Our target was a bacterial glutaredoxin, a small protein of thiol-disulfide exchange.

Its sequence: MAAQIKMYTRKWCGYCTAAERLLDSKGVSYENIDCTGDNKTRKWLVEVTHGRTTVPQIFINGRSIGGYDDLNAMDRRGELDKLLWDKGEARTTG

The starting design, a helical minibinder of 92 residues: DRERLKRRARRVFREKLRRRGVDVDSPEMRRLIRRFFDHPEDGEEALAEALERHGVEPMVPFVKLYAAFRADENDPEAKREFEEALRRLARQ

Modelled complex:
């Protein structure tokens, strides 16, 4: 089963573009949630991320990953692939 | 080299903003431009909003492409797109 991915973005966001390209390179689907002009959602993001004020903000299976730099660092450590493909995928016939 | 590309990006951007009637030497614009070009992730949103307020929204895509280039300098597509945008802006 594929991981559930949500990315909170805004219009005119170059770092969001970088995050999208990274996730696209993995062949995964993700939900893009545009927060442009949405102060309620931006305030909620600050609360649930414990102070992060920029976009993108990326959640994988409900876990706050952070922004692009955090996603990229996970990928460089080999940890992103594990998170993307291990969720809910119990070994079945194999 | 990369530092030369970044210096050229800032210089051309300021020049074309000035040509469009924006006072790039105002305290606000100096601060926003410096913050963006030094730390694009932190400065992109505020600079884009200021460009909209000054009536130069057509320059906002350049800001986005520079930030995307700075986010991942090893991405040849991001670099190519930014270099094209810089050449286009310089000709205007």
């Amino acid at each position: 089963m594929a991981a559930q991915i949500k990315m909170y973005t805004r219009k005119w966001c170059g770092y969001c573009t970088a995050a999208e390209r990274l996730l696209d390179s993995k062949g995964v689907s993700y939900e893009n949630i545009d927060c442009t002009g949405d102060n309620k959602t931006r305030k909620w993001l600050v609360e649930v991320t414990h102070g992060r004020t920029t976009v993108p903000q990326i959640f994988i299976n409900g876990r706050s990953i952070g922004g692009y730099d955090d996603l990229n660092a996970m990928d460089r450590r080999g940890e992103l692939d594990k998170l993307l493909w291990d969720k809910g995928e119990a070994r079945t016939t194999g | 080299d990369r530092e030369r590309l970044k210096r050229r990006a800032r210089r051309v951007f300021r020049e074309k903003l000035r040509r469009r009637g924006v006072d790039v030497d105002s305290p606000e614009m100096r601060r926003l431009i410096r913050r963006f070009f030094d730390h694009p992730e932190d400065g992109e949103e505020a600079l884009a909003e200021a460009l909209e307020r000054h009536g130069v929204e057509p320059m906002v895509p350049f800001v986005k492409l520079y930030a995307a280039f700075r986010a991942d300098e090893n991405d040849p597509e991001a670099k190519r797109e930014f270099e094209e945008a810089l050449r286009r802006l310089a000709r205007q």

The site centred on a target loop carrying R10, W12 and C13 and the helix that followed from G14 and Y15, with R21, R42, Y68 and D69 around them. The binder faced it mainly with helices 3 and 4, and with a little of helix 5.

Every structure, and every judgment that binding rose, fell or held, was computed rather than measured. At each step, mutations were made in the best binder so far, which I'll call the reference, and the variant was compared with it.

## Step 1: positions 60 and 72

We began with V to Y at position 60 and D to F at position 72, and predicted target engagement fell sharply. Binder V60 had rested on target W12, and binder D72 had hydrogen-bonded to target Y68. The variant had no reliable placement on the target. Either new ring may have crowded the interface, but their effects could not be separated. The starting design remained the reference.

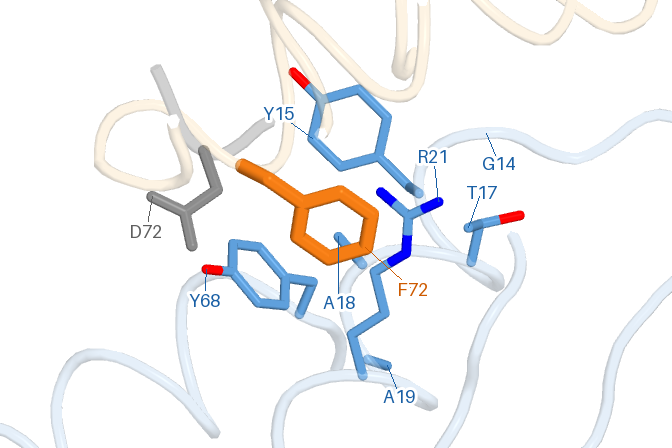
D to F at position 72, overlaid on the reference pose, with the old side chain gray, the new one orange and target residues including Y15, A18 and Y68 blue. Throughout, dashed lines are the polar contacts of just the one model drawn; the text follows the consensus of the predictions, so the two can differ.

## Step 2: position 64

For K to S at position 64, computed binding was essentially unaltered. The lysine had lain against target W12 and C13, and serine kept only W12. In this design the longer side chain seemed dispensable, but the mutation was not adopted.

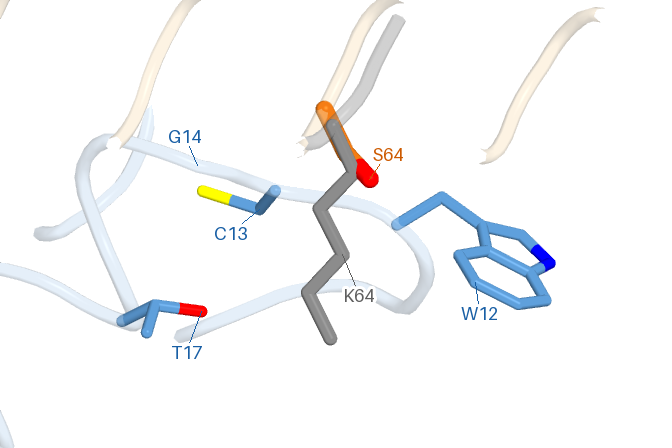
K to S at position 64, beside target W12 and C13.

## Step 3: positions 52 and 68

Next came E to I at position 52 with A to L at position 68, and the predicted verdict was an improved binder. Binder E52 had only grazed target K11 and W12, and isoleucine made no lasting contact. On helix 4, alanine 68 had touched target G14, whereas leucine also reached T17 and A18.

Glycine and alanine leave room on a helix surface for a partner's nonpolar side chain, so leucine looked the likelier contributor, though this step alone could not show it. Both mutations entered the reference.

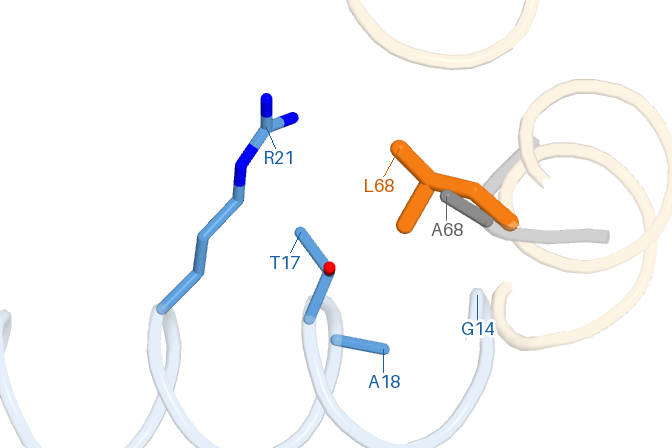
A to L at position 68, beside target G14, T17 and A18.

## Step 4: position 48

The variant with A to W at position 48 was predicted to bind better. Alanine, on helix 3, had made no consistent contact, while tryptophan settled against target R10. A broad aromatic ring suits arginine's flat, charged end and its hydrocarbon stem, which probably explained the gain. The tryptophan was carried forward.

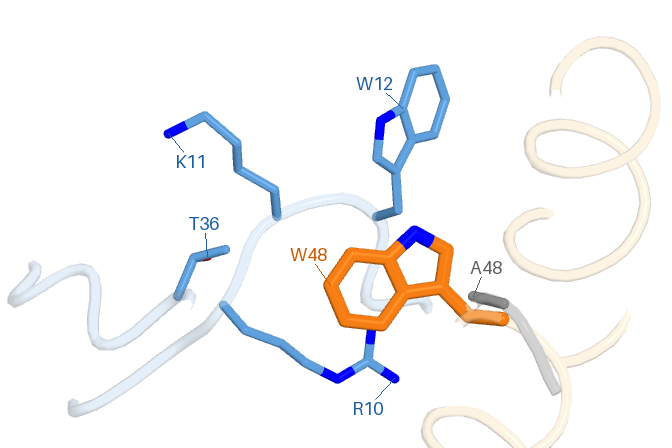
A to W at position 48, near target R10, W12 and T36.

## Step 5: position 67

A to M at position 67 yielded a far looser binder in the prediction. This helix 4 alanine had sat against target Y15, and with methionine the complex could not be modelled with confidence. Presumably the helix passed too close to the ring to admit a long side chain. Alanine stayed.

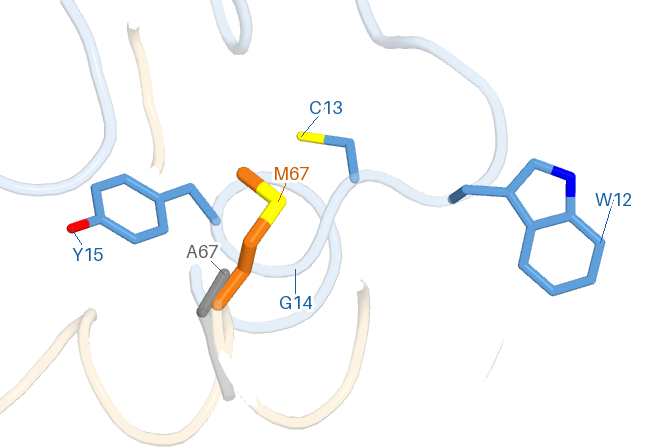
A to M at position 67, beside target G14 and Y15.

## Step 6: position 44

With E to Q at position 44, modelled engagement was greatly reduced. The glutamate, on helix 3, had formed a salt bridge with target R10, touched C13 and hydrogen-bonded to the backbone of G14. Glutamine merely brushed the target from W12 to Y15, and at V55.

These side chains are nearly the same size, so the charge probably mattered: a carboxylate suits both an arginine and the backbone amides at the start of a helix. The reference kept its glutamate.

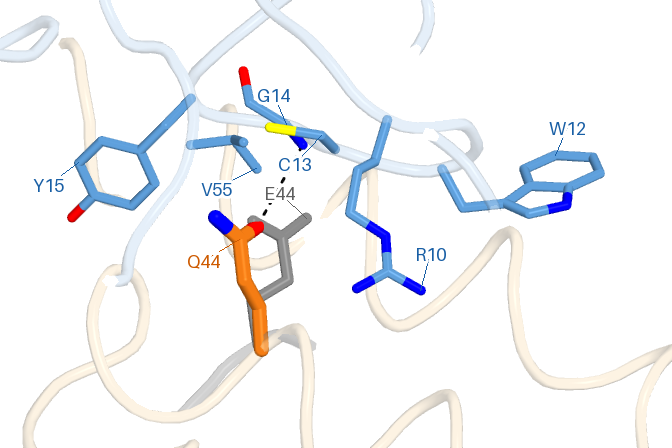
E to Q at position 44, among target R10, C13, G14 and Y15.

## Step 7: positions 61 and 64

For P to L at position 61 with K to F at position 64, computed binding was much weaker. Both original residues had leaned on target W12, and the lysine on C13 too. No dependable pose emerged. Added bulk around the tryptophan was a possible cause, but neither mutation could be singled out, and neither was kept.

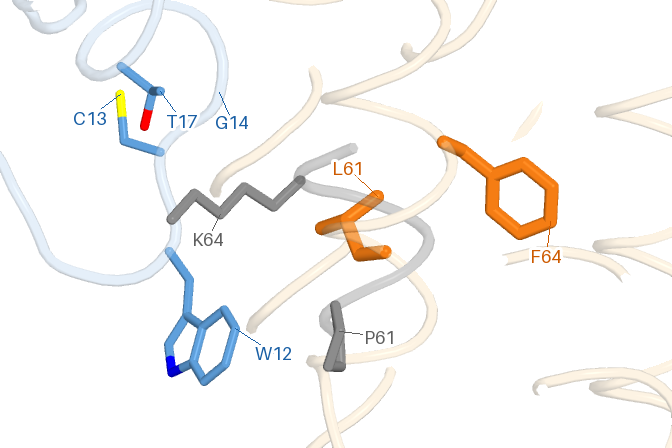
P to L at position 61 and K to F at position 64, overlaid on the reference pose near target W12 and C13.

## Step 8: positions 48 and 68

For W to Q at position 48 with L to Y at position 68, the predicted verdict was a severely impaired binder. The pair removed the ring lying on target R10 and put a larger residue where leucine had met target G14, T17 and A18. Either might have been costly, and the variant's placement was too uncertain to say more. The reference stood.

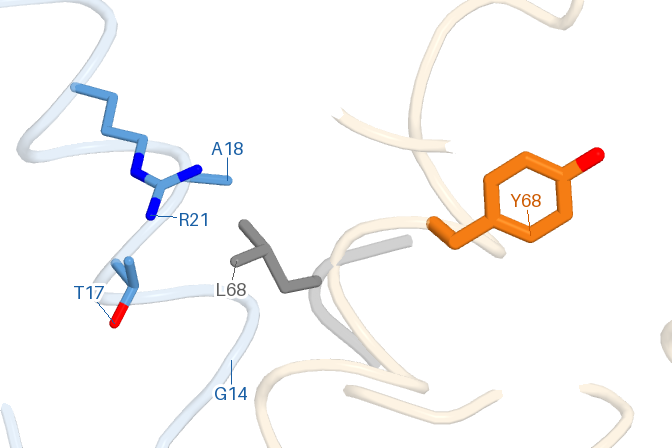
L to Y at binder position 68, overlaid on the reference pose by target G14, T17 and A18.

## Step 9: position 81

The variant with E to D at position 81 was predicted to bind far worse. From helix 5, the glutamate had made a salt bridge with target R21. Aspartate kept the charge, yet gave no trustworthy pose. Being one carbon shorter, it may have failed to reach the arginine. Glutamate was retained.

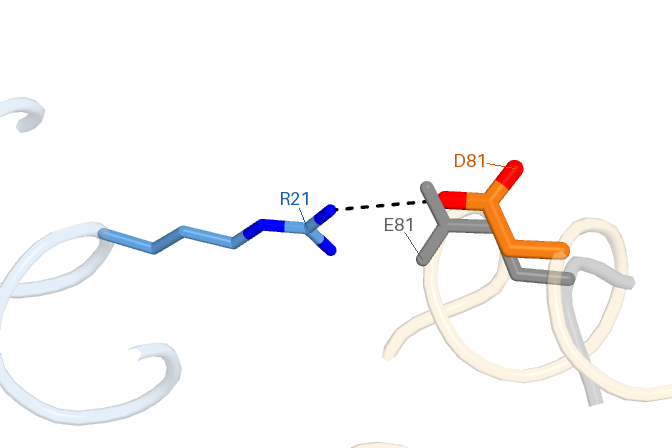
E to D at position 81, with target R21.

## Step 10: position 64

K to S at position 64, applied to the current reference, yielded a much looser predicted binder and was dropped. As in step 2, serine kept target W12 and lost C13. This time, however, binder W48 also came away from target R10.

That contact had not existed in step 2, so the lysine may have supported an arrangement that the tryptophan needed. Notice that a mutation tolerated in one design proved costly in a close relative.

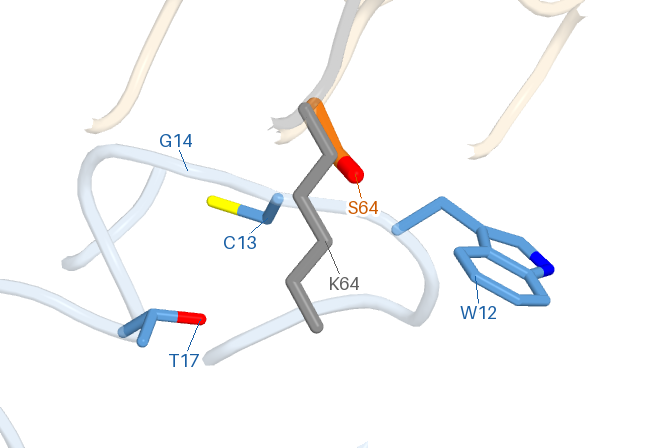
K to S at position 64, with target W12, C13 and G14.

## Step 11: position 68

L to V at position 68 reduced predicted engagement. Valine still met target G14 and T17 but no longer reached A18, and binder K64 lost target C13. Binder E44 gained a hydrogen bond to the backbone of target Y15, and binder A67 gained contact with target G14, but these apparently did not compensate. Leucine's extra reach seemed useful, and it stayed.

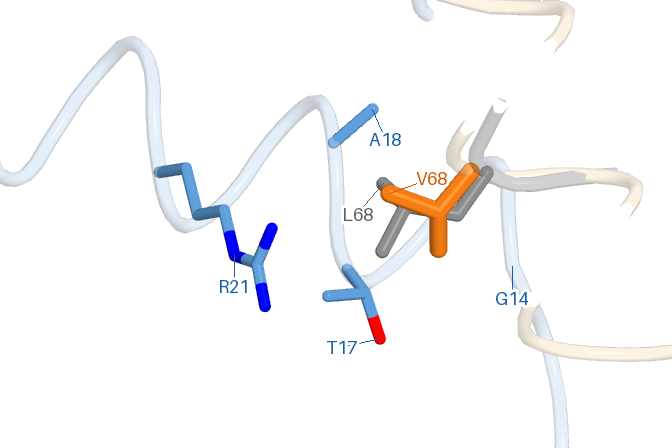
L to V at position 68, facing target G14, T17 and A18.

## Step 12: positions 41 and 77

For E to K at position 41 with E to R at position 77, computed binding was tighter. On helix 3, E41 had touched target Y15 while holding its negative charge near target D69. Lysine preserved the Y15 contact and replaced that repulsion with a salt bridge.

On helix 5, E77 had scarcely reached target R21, whereas arginine lay against it despite their like charges. Arginines can stack their flat ends, which may have made this acceptable. Position 41 offered the simpler explanation, but neither mutation was tested alone. Both went into the reference.

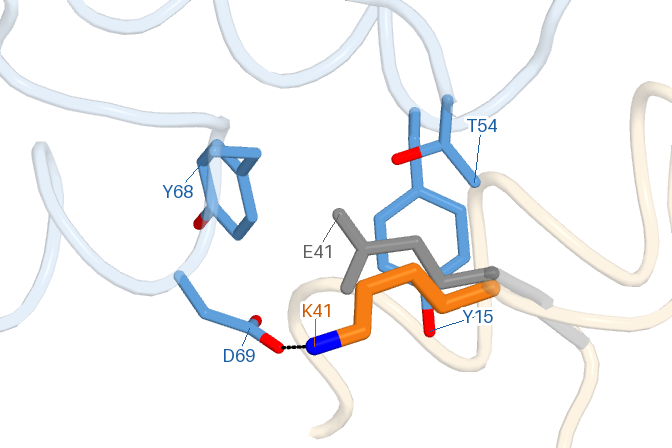
E to K at position 41, near target Y15 and D69.

## Step 13: positions 60 and 64

For V to I at position 60 with K to D at position 64, the computed verdict was a badly impaired binder. The valine and lysine had both contacted target W12, the lysine also C13, and the variant could not be placed reliably. A short acid may have been a poor substitute for lysine's long stem, although isoleucine's extra bulk could also have contributed. Both were discarded.

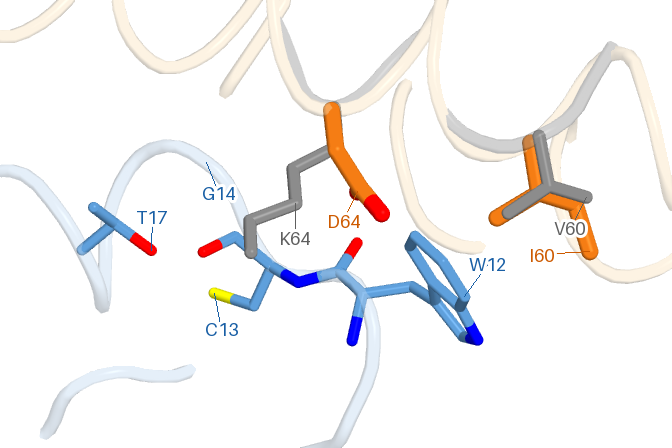
V to I at position 60 and K to D at position 64, overlaid on the reference pose beside target W12 and C13.

## Step 14: position 77

The variant with R to Y at position 77 was predicted to bind much worse. Tyrosine removed the like charge beside target R21, and you might have expected its ring to suit that arginine. Yet no convincing pose was found, and the contacts did not explain the loss. Binder R77 remained.

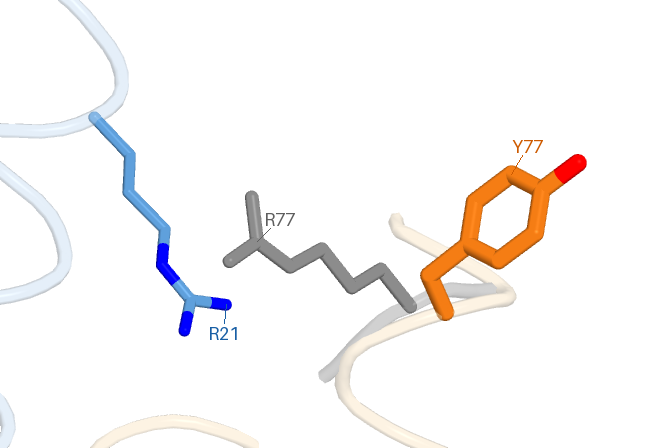
R to Y at position 77, overlaid on the reference pose next to target R21.

## Step 15: position 71

A to Y at position 71 yielded a far looser binder by computation. This helix 4 alanine had nestled against the target's Y15 and Y68, and the variant's position on the target became uncertain. As at binder position 67, there was probably room for only a small residue. The alanine was kept.

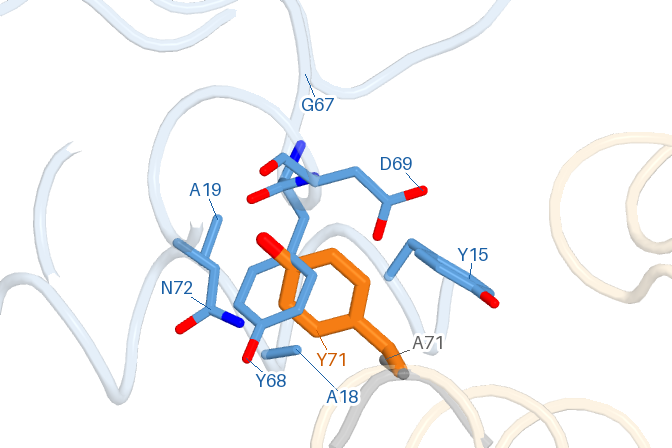
A to Y at position 71, overlaid on the reference pose near target Y15, A18 and Y68.

## Step 16: position 48

W to L at position 48 strongly reduced modelled engagement. In this reference, the tryptophan spread across target R10, W12 and T36, while leucine touched only W12. Being nonpolar was apparently not enough, and the breadth of the ring seemed to matter. Tryptophan held its place.

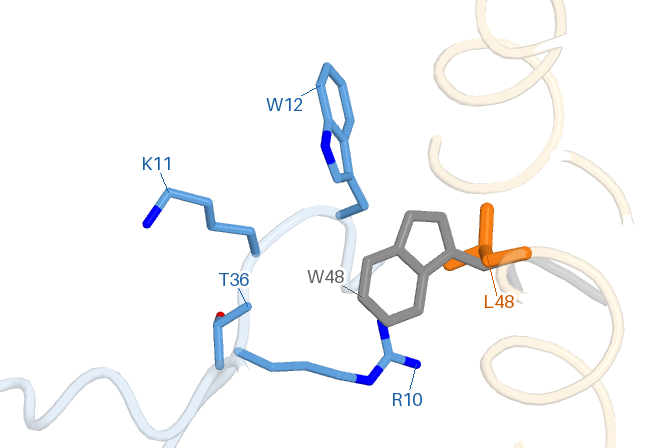
W to L at position 48, among target R10, W12 and T36.

## Step 17: position 68

For L to A at position 68, computed binding was weaker. Alanine retained target G14 but gave up T17 and A18. Because this reversed just one mutation from step 3, it supported the idea that leucine contributed in its own right. The reference was unchanged.

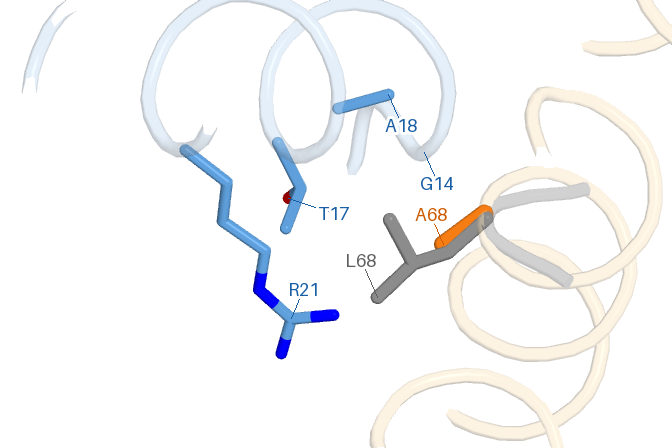
L to A at position 68, opposite target G14, T17 and A18.

## Step 18: positions 60 and 68

For V to T at position 60 with L to Q at position 68, the predicted verdict was a greatly impaired binder. Valine on target W12 and leucine on target G14, T17 and A18 each gave way to a polar residue of similar size, and no reliable complex resulted. Burying polar groups without partners is costly, which may have applied at either position. Neither mutation was kept.

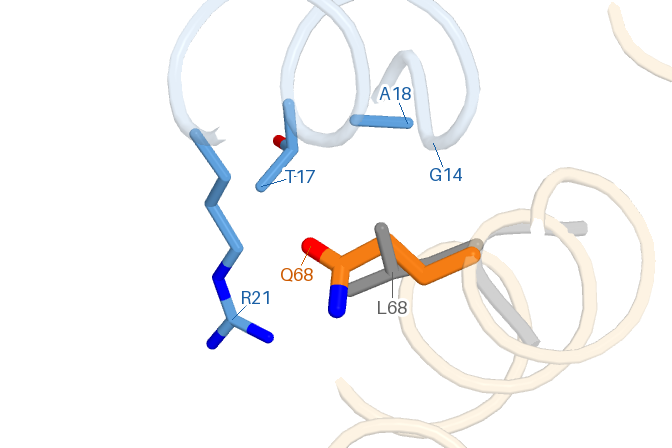
L to Q at position 68, near target G14, T17 and A18.

## Step 19: positions 44 and 61

The variant with E to D at position 44 and P to N at position 61 was predicted to bind about as well as the reference. Aspartate kept the salt bridge with target R10 but lost C13 and the G14 backbone, while asparagine lay on target W12 as proline had. Elsewhere, binder K64 lost target C13, and binder D72 regained its packing and hydrogen bond with target Y68.

Set beside step 6, this suggested that charge mattered more than length at position 44, though gains elsewhere may have masked a cost. The variant was not adopted.

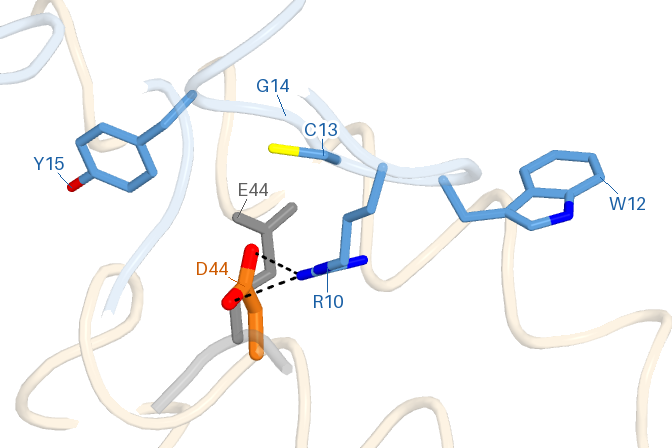
E to D at position 44, with target R10, C13 and G14.

## What this target wanted

The best design was the reference from step 12, predicted to bind far better than the start. It carried E to K at position 41, A to W at position 48, E to I at position 52, A to L at position 68 and E to R at position 77, and its interface was modelled with confidence.

Its sequence: DRERLKRRARRVFREKLRRRGVDVDSPEMRRLIRRFFDHPKDGEEALWEALIRHGVEPMVPFVKLYALFRADENDPRAKREFEEALRRLARQ

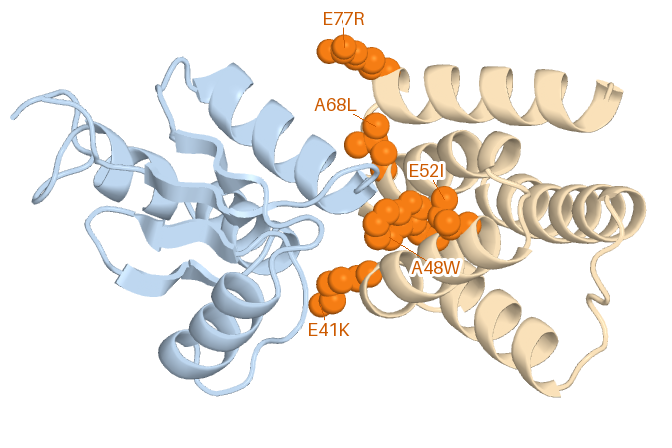
The whole final complex, with the target pale blue, the binder pale orange and the side chains that differ from the start as orange spheres.

On binder helix 3, the predictions favored acids at positions 44 and 45 facing target R10, with the untested E45 also pairing with target R42. They favored a broad aromatic ring at position 48, over target R10, W12 and T36. Lysine at position 41, opposite target D69, was favored as part of a pair with arginine at position 77.

On helix 4, they favored leucine at position 68 to cover target G14, T17 and A18, and small residues at positions 67 and 71 against target Y15. Binder V60, P61 and K64 lay around target W12, with asparagine tolerated at position 61 in one pairing. On helix 5, they favored R77 and the full reach of E81 beside target R21.

The changes to avoid, by these predictions, were bulk at positions 67 and 71, loss of the charge at 44, tyrosine at 77, and smaller side chains at 48, 68 or 81, or at 64 in the more developed interface.